Target, a GntR family transcriptional regulator from Halalkalibacterium halodurans: MTDTFHSSEPIYLQLAERVKRQIVRGELRLGEKLPSVRDMGIEANVNPNTVQRTYRELEGLKIVESKRGQGTFVTEDEQVLQAIREQMKETEISHFVQGMREMGYSDNEIQAGLESYLTEKGASEQ

Starting antibody Fv: VH: EVQLQQSGAELVRAGSSVKMSCKASGYTFTVAFMNWVKQRPGQGLEWIGYIFPGVSLAKYNEKFKGKTTLTVDKSSSTAYMQLRSLTSEDSAVYFCARSFFNLLGQAMDYWGQGTTLTVSS VL: DISMTQGTSSLSARLGDRVTISCRASQDIRDAVNWYQQKPDGTVSLLIYYADNLHSGVPSRFSGSGSGTDYSLTISTLEQEDIATYFCQQSKSTPYTFGGGTKLEIK

The two are predicted to dock like this:
Amino acid sequence: MTDTFHSSEPIYLQLAERVKRQIVRGELRLGEKLPSVRDMGIEANVNPNTVQRTYRELEGLKIVESKRGQGTFVTEDEQVLQAIREQMKETEISHFVQGMREMGYSDNEIQAGLESYLTEKGASEQ
Amino acid sequence: EVQLQQSGAELVRAGSSVKMSCKASGYTFTVAFMNWVKQRPGQGLEWIGYIFPGVSLAKYNEKFKGKTTLTVDKSSSTAYMQLRSLTSEDSAVYFCARSFFNLLGQAMDYWGQGTTLTVSS
Amino acid sequence: DISMTQGTSSLSARLGDRVTISCRASQDIRDAVNWYQQKPDGTVSLLIYYADNLHSGVPSRFSGSGSGTDYSLTISTLEQEDIATYFCQQSKSTPYTFGGGTKLEIK
């Protein structure tokens, strides 16, 4: 159960993060049905109660909707999808900048380094 | 440290328009929803809608769609609400309130102080 | 639209009393209820989110409970600073809607 998850964080929160990433990557589309509790438990190697808690967490964040007798579906609300994308982007940028500052780089050095990287590598992947 | 500073009280004539502001500080403006809420004297609270400043995408309570326009200025971290064709029914206190994506229930965790609008005939 | 009903619009209690404020949704909202306090000066703040989660900085005498359509806010030991109007709000679906409010006074 824990061999694919970090021991320092609750498994249901780690699984919720994986589902959010699938939505951002387009692997799960707006309105799409998530795997059943059982199927997700098999796929992620976690017990059904952990999956249920994961889906409940996502529902509370308005990322999915539970439809009685039909299962759990990704929200159809485009605002929520955009919020997920922007929040994840902000989190990655914040983590990156904080790490660079801790190494002693100035904001000007960070900006210059990013510009150089994106010119050479990011543009070629577009 | 999160602060929502709303513009001052407005006294306007019926039939006109008004635009009020909500300046945000202490957090990243573009990654949280900005809600607007109406409170008439002696009445409860009504949700007008929200806007997601990251992409300027608004969602409205149907009751307010023809009455209101929500906009943002990302460079100044300021949200705006315009009310048009004002009547006495629009006399109220209007709040802006932030809600974060990662807070369960998308609860409005910080509120501005409110802007009082008085519509005179 | 989901309507929210607070059956008591005004409530008086003594300092130290246990106070419970009720809120009923017109349909199952699956714990998607938030509770707000509005002080007499008009200041609004979040108390409880998603039925029973205490917001940061809110005193532990506040708690939320309920499920389905029936939800409650409880103040375990009423204090003077708790004079306010309390609103429930559903976030199950837009438009978000509020209860009519319960004005709490100390007698």
């Amino acid at each position: 159960m824990t061999d694919t998850f970090h021991s320092s964080e609750p498994i249901y929160l780690q699984l919720a993060e994986r589902v959010k990433r699938q939505i951002v990557r387009g692997e799960l589309r707006l309105g799409e049905k998530l795997p059943s509790v059982r199927d997700m438990g098999i796929e992620a190697n976690v017990n059904p109660n952990t999956v249920q808690r994961t889906y409940r967490e996502l529902e509370g964040l308005k990322i999915v909707e539970s439809k009685r007798g039909q299962g759990t579906f990704v929200t159809e609300d485009e605002q929520v999808l955009q919020a997920i994308r922007e929040q994840m982007k902000e989190t990655e940028i914040s983590h990156f900048v904080q790490g660079m500052r801790e190494m002693g780089y100035s904001d000007n050095e960070i900006q210059a380094g990013l510009e150089s990287y994106l010119t050479e590598k990011g543009a070629s992947e577009q | 440290e999160v602060q929502l500073q709303q513009s001052g009280a407005e006294l306007v004539r019926a039939g006109s328009s008004v635009k009020m502001s909500c300046k945000a500080s202490g957090y990243t403006f573009t990654v949280a929803f900005m809600n607007w809420v109406k409170q008439r004297p002696g009445q409860g609270l009504e949700w007008i809608g929200y806007i997601f400043p990251g992409v300027s995408l608004a969602k409205y309570n149907e009751k307010f769609k023809g009455k209101t326009t929500l906009t943002v200025d990302k460079s100044s971290s300021t949200a705006y609400m315009q009310l048009r064709s004002l009547t006495s029914e629009d006399s109220a206190v209007y709040f802006c309130a932030r809600s974060f994506f990662n807070l369960l229930g998308q609860a409005m965790d910080y509120w501005g102080q409110g802007t009082t609008l008085t519509v005179s005939s | 639209d989901i309507s929210m009903t607070q059956g008591t619009s005004s409530l008086s209690a003594r300092l130290g009393d246990r106070v419970t404020i009720s809120c009923r949704a017109s349909q199952d909202i699956r714990d998607a209820v938030n509770w707000y306090q509005q002080k007499p000066d008009g200041t609004v703040s979040l108390l409880i989110y998603y039925a029973d989660n205490l917001h940061s900085g809110v005193p532990s005498r506040f708690s939320g409970s309920g499920s389905g359509t029936d939800y409650s806010l409880t103040i375990s030991t009423l204090e003077q600073e708790d004079i306010a109007t309390y609103f429930c709000q559903q976030s199950k679906s837009t438009p978000y809607t509020f209860g009519g409010g319960t004005k709490l006074e100390i007698k």

Binder residues are marked VH or VL and numbered sequentially along each chain; unmarked residues are the target's. The site spans a helix carrying Arg56 to Leu61, loop residues Lys62 and Asp77, and a helix carrying Gln79 to Glu90. VH initially reaches across both helices, while VL meets the first and Lys62. All structures and binding effects here are model predictions, not experimental findings.

## Round 1: CDR-L3

Q: What does VL Ser93Thr/Tyr96Val do?

A: The pair is predicted to be damaging. Both original residues only graze Lys62, and the variant cannot be placed reliably. Such faint contacts do not explain the loss.

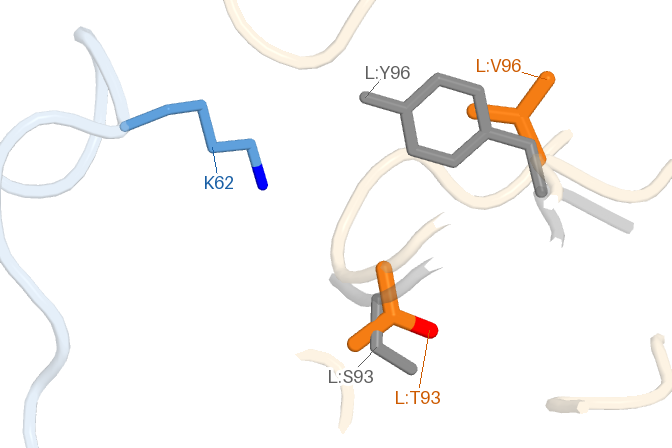
VL Ser93Thr/Tyr96Val near Lys62, with old side chains gray, new ones orange and target residues blue. The close-ups each come from a single predicted structure, whose polar contacts are dashed; the text follows the consensus of the predictions, so the two can differ.

## Round 2: Arginine in CDR-H3

Q: How does VH Leu104Arg fare?

A: It is predicted to bind worse. The leucine rests against Gly60 and Leu61, while the arginine variant has no dependable pose. A long, charged side chain may suit this nonpolar patch poorly.

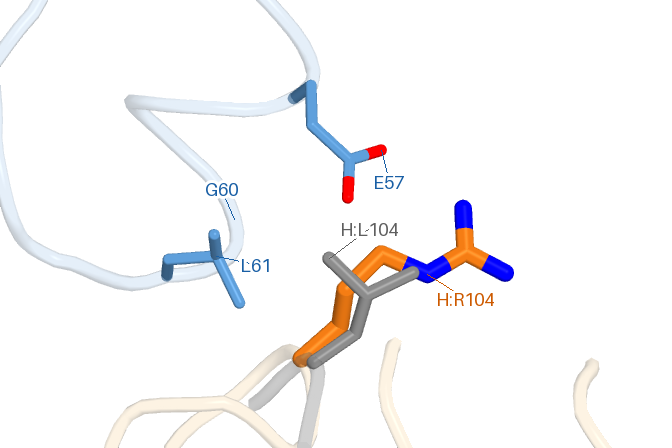
VH Leu104Arg beside Glu57, Gly60 and Leu61.

## Round 3: Two leucines

Q: And VH Leu57Ile/Leu104Asp?

A: This variant is far less likely to bind, by the model. The leucines lie against Gln79 and the Gly60–Leu61 patch respectively; afterwards the pose is uncertain. Burying an acid could be costly, but the swaps' effects cannot be separated.

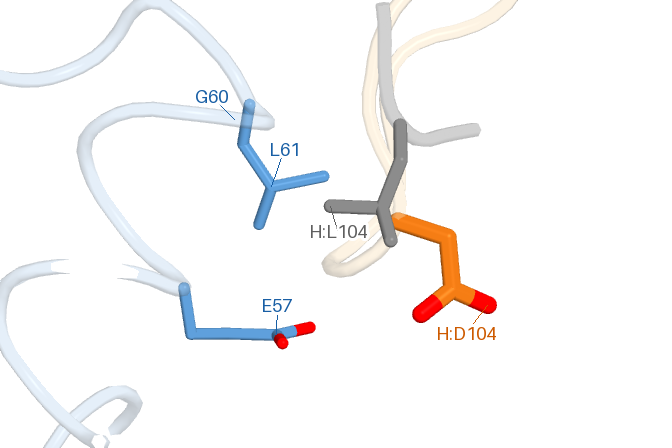
VH Leu104Asp with Glu57, Gly60 and Leu61, the variant laid onto the earlier design's pose.

## Round 4: A ring at VH 104

Q: What happens with VH Leu104Phe?

A: It is predicted to be severely damaging. No trustworthy pose replaces the leucine's fit against Gly60 and Leu61. Both side chains are hydrophobic, so size and shape probably matter too.

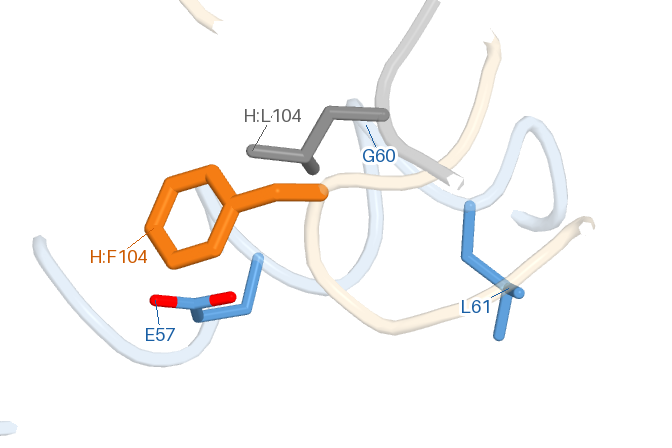
VH Leu104Phe beside Glu57, Gly60 and Leu61.

## Round 5: Polar positions in CDR-H3

Q: What comes of VH Asn102Asp/Gln106Tyr?

A: The pair is predicted to be tolerated, with little change, and is not kept. The glutamine lies against Lys62; the tyrosine adds packing on Leu61 and a hydrogen bond to its backbone. Meanwhile, VH 102 stops brushing Lys20 and Gln87, and VH Thr28 loses its hydrogen bond to Glu90. Gains and losses may cancel.

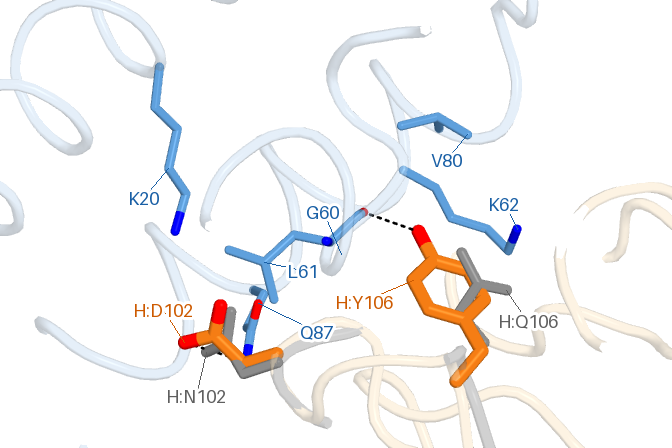
VH Asn102Asp/Gln106Tyr among Lys20, Gly60, Leu61, Lys62, Val80 and Gln87.

## Round 6: Both chains

Q: What about VH Phe100Asn with VL Ala32Phe?

A: The design is predicted to bind better and becomes the running best. VH 100 has no lasting target contact either way. In CDR-L1, the alanine has none either, but the phenylalanine covers Glu59, Gly60 and Lys62. Glycine leaves room for a ring to approach the backbone, a plausible source of the gain, though neither swap is tested alone.

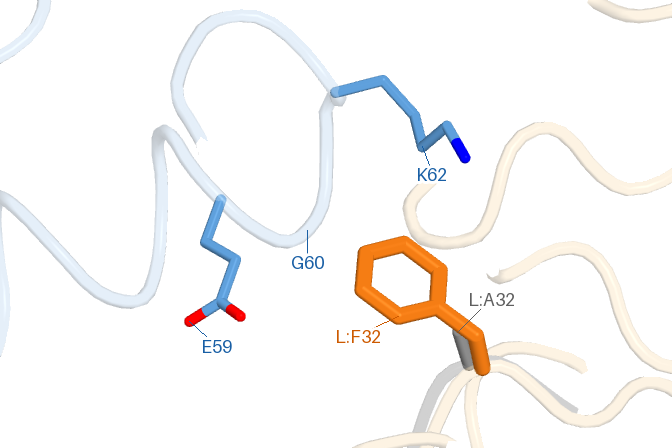
VL Ala32Phe with Glu59, Gly60 and Lys62.

## Round 7: Glutamate at VH 104

Q: How does VH Leu104Glu compare?

A: It is predicted to bind worse. The glutamate keeps the Gly60 contact but leaves Leu61 and presses against Glu57, probably meeting repulsion. VL Tyr50 gains packing and VL Asp52 a salt bridge, both with Arg56, while VH Lys59 loses its bridge to Asp77.

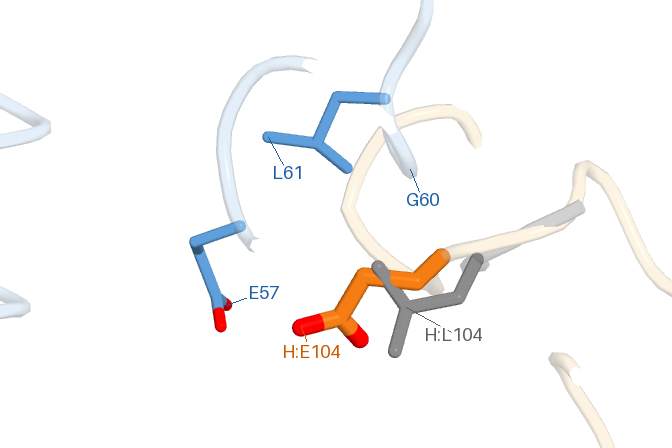
VH Leu104Glu beside Glu57, Gly60 and Leu61.

## Round 8: The CDR-H3 glycine

Q: What follows from VH Gly105Asp?

A: The swap is predicted to be highly damaging. The glycine forms a backbone-to-backbone hydrogen bond with Gly60, and the variant's placement is unreliable. So close an approach may leave little room for a charged side chain.

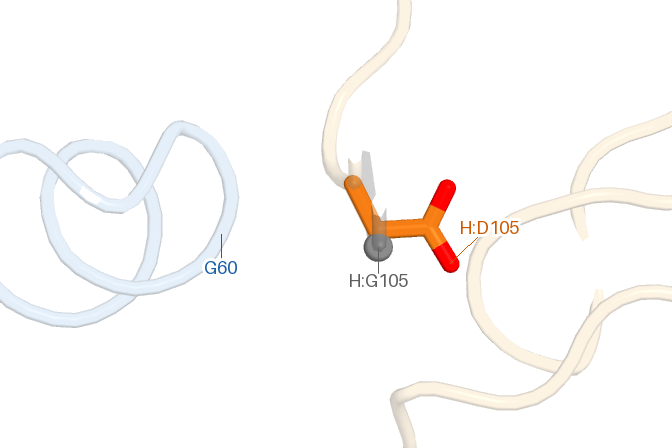
VH Gly105Asp next to Gly60.

## Round 9: Tryptophan at VH 106

Q: How does VH Gln106Trp perform?

A: It is predicted to be advantageous, giving a new running best. The tryptophan retains the glutamine's Lys62 contact, adds packing on Leu61 and Val80, and hydrogen-bonds to the Leu61 backbone. Its broad ring seems to suit the nonpolar surface between the helices. VH Leu104 also reaches Glu57, while VH Phe101 releases Ile63 and Ile84.

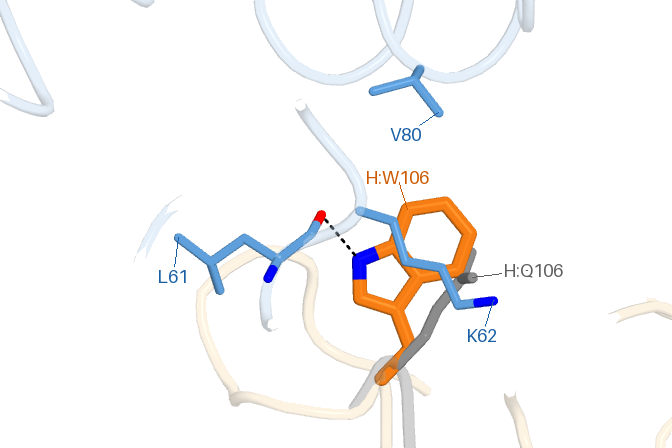
VH Gln106Trp with Leu61, Lys62 and Val80.

## Round 10: Neighbours in CDR-L1

Q: What does VL Asp31Leu/Phe32Tyr do?

A: The variant is less likely to bind, by the model. The aspartate's salt bridge to Arg56 disappears, with no steady leucine contact in return. The tyrosine stays on Gly60 and Lys62, trading packing on Glu59 for a hydrogen bond to its backbone. The lost bridge is a plausible but unisolated cause.

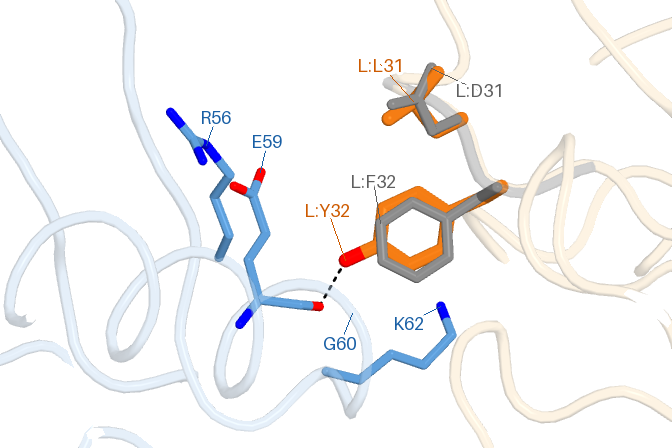
VL Asp31Leu/Phe32Tyr with Arg56, Glu59, Gly60 and Lys62.

## Round 11: Neighbours in CDR-H3

Q: And VH Gly105Ser/Trp106Gln?

A: This pair is predicted to bind worse. The serine preserves the backbone bond to Gly60, but the glutamine holds only Lys62, giving up Leu61 and Val80. Given round 9, removing the tryptophan could account for the decline; the serine's own effect is unknown.

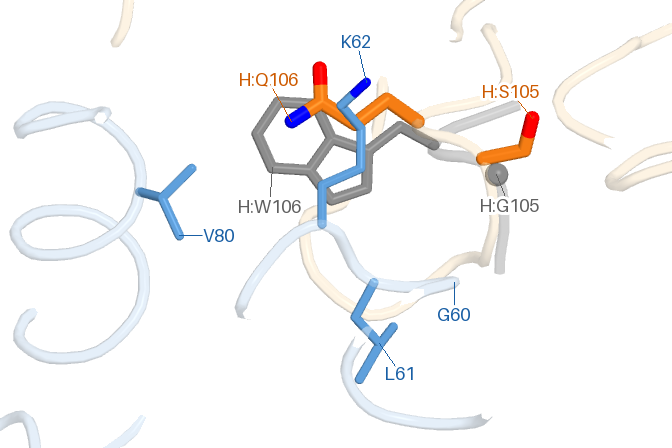
VH Gly105Ser/Trp106Gln with Gly60, Leu61, Lys62 and Val80.

## Round 12: Moving an aromatic

Q: What results from VL Arg30Trp/Phe32Ala?

A: The design is predicted to bind far worse. The arginine's salt bridge to Glu59 and the phenylalanine's packing on Glu59, Gly60 and Lys62 both vanish, and neither replacement engages the target steadily. New contacts elsewhere, including a bridge from VL Lys92 to Glu59, apparently cannot compensate.

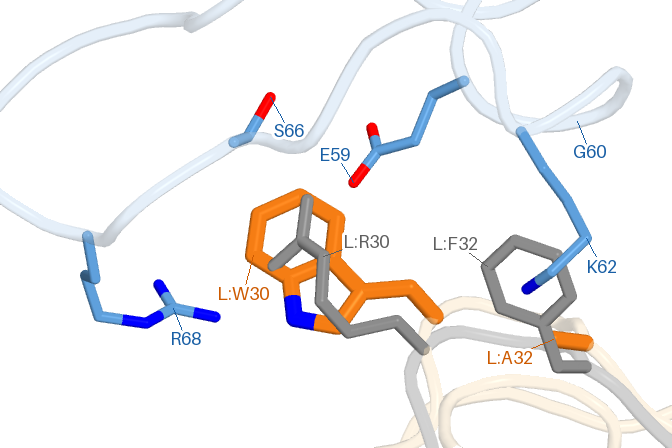
VL Arg30Trp/Phe32Ala with Glu59, Gly60, Lys62, Ser66 and Arg68.

## Round 13: Opposite charges

Q: How does VH Asn102Arg/Leu103Asp fare?

A: It is predicted to be damaging. The arginine keeps the asparagine's contact with Gln87, adding a salt bridge to Glu90 and a hydrogen bond to Thr91. VH 103 skims Gly60 and Leu61 before and after, and VH Phe52 leaves Gln82. The contacts give no clear reason for the decline.

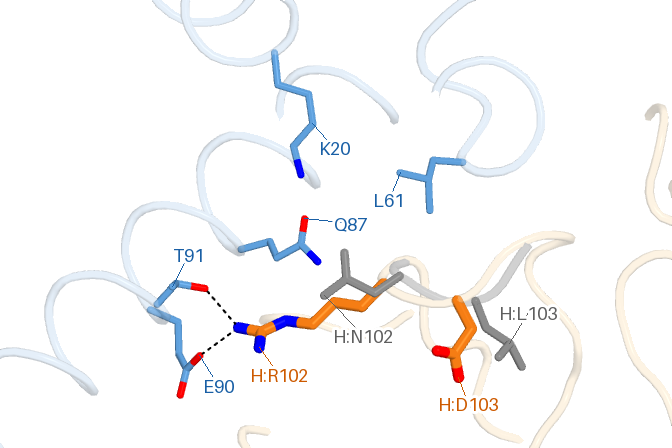
VH Asn102Arg/Leu103Asp among Lys20, Leu61, Gln87, Glu90 and Thr91.

## Round 14: Isoleucine at VH 102

Q: What about VH Asn102Ile?

A: It is less likely to bind, by the model. Both side chains touch Gln87. VH Phe101 regains Ile63 and Ile84 while VH Leu104 leaves Glu57, suggesting a shifted loop, but the cause remains unclear.

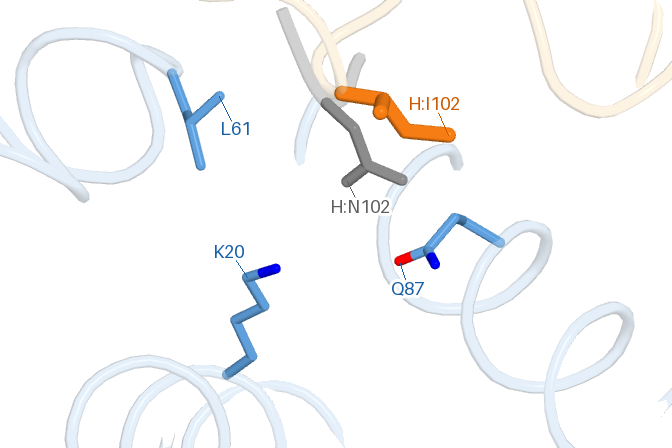
VH Asn102Ile with Lys20, Leu61 and Gln87.

## Round 15: Glutamine at VL 32

Q: What happens with VL Phe32Gln?

A: The swap is predicted to be damaging. A hydrogen bond to Lys62 replaces the ring's packing across Glu59, Gly60 and Lys62. This lone swap suggests that covering the surface is worth more here than that polar bond.

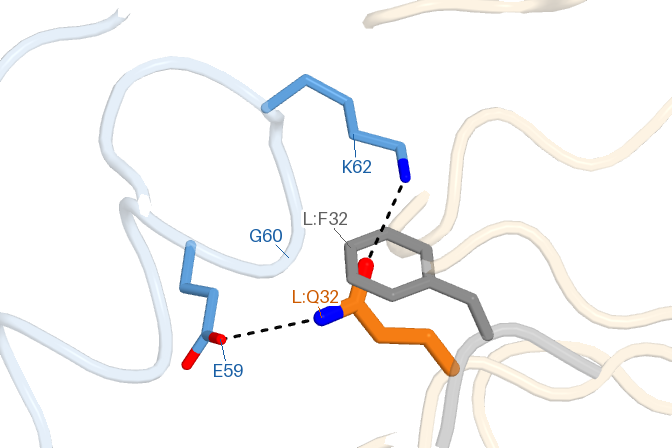
VL Phe32Gln with Glu59, Gly60 and Lys62.

## Round 16: CDR-H2 and CDR-H3

Q: What comes of VH Val55Leu/Phe101Leu?

A: The pair is predicted to be advantageous and becomes the running best. VH 55 extends its reach from Gln82 to include Glu86, and VH 101 adds Ile84 to Ala83. VH Leu57 gains Gln82, while VH Thr28 leaves Glu90 and VH Val31 leaves Glu86. The leucines may fit this helix more closely, though neither can be credited alone.

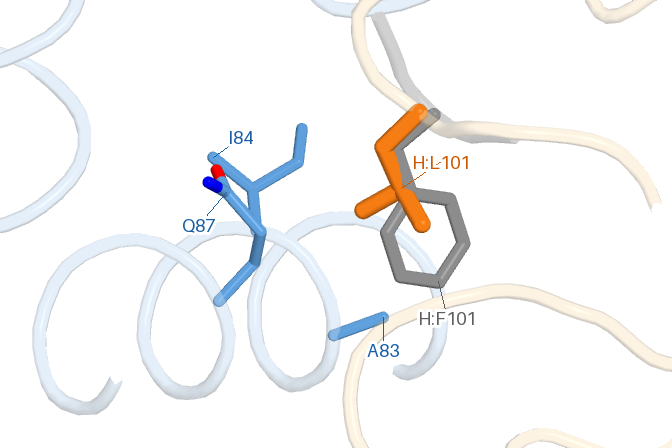
VH Phe101Leu with Ala83, Ile84 and Gln87.

## The resulting design

The overall best carries VH Val55Leu/Phe100Asn/Phe101Leu/Gln106Trp and VL Ala32Phe. It is predicted to bind far better than the start, with a confidently modelled interface.

Its sequence: VH: EVQLQQSGAELVRAGSSVKMSCKASGYTFTVAFMNWVKQRPGQGLEWIGYIFPGLSLAKYNEKFKGKTTLTVDKSSSTAYMQLRSLTSEDSAVYFCARSNLNLLGWAMDYWGQGTTLTVSS VL: DISMTQGTSSLSARLGDRVTISCRASQDIRDFVNWYQQKPDGTVSLLIYYADNLHSGVPSRFSGSGSGTDYSLTISTLEQEDIATYFCQQSKSTPYTFGGGTKLEIK

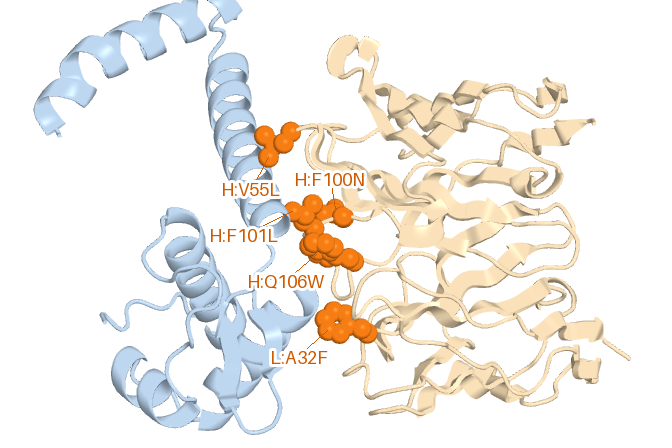
The final complex, with the target pale blue, the binder pale orange and side chains that differ from the start as orange spheres.

## What this target wants

The predictions favor close packing around Gly60, Leu61 and Lys62: leucine at VH 104, tryptophan at VH 106 reaching Val80, and phenylalanine at VL 32. Backbone hydrogen bonds secure this centre, with VH Gly105 meeting Gly60 and the backbones of VL Ser91 and VL Lys92 meeting Lys62.

Along the Gln79–Glu90 helix, the favored design uses hydrophobic side chains: VH Val31, VH Phe52 and leucines at VH 55, 57 and 101. Complementary charges flank the centre, pairing VL Arg30 with Glu59, VL Asp31 with Arg56 and VH Lys59 with Asp77.

The predictions disfavor charge or phenylalanine at VH 104, aspartate at VH 105, isoleucine at VH 102, and removing the rings at VH 106 or VL 32. An added hydrogen bond or salt bridge does not by itself ensure better predicted binding.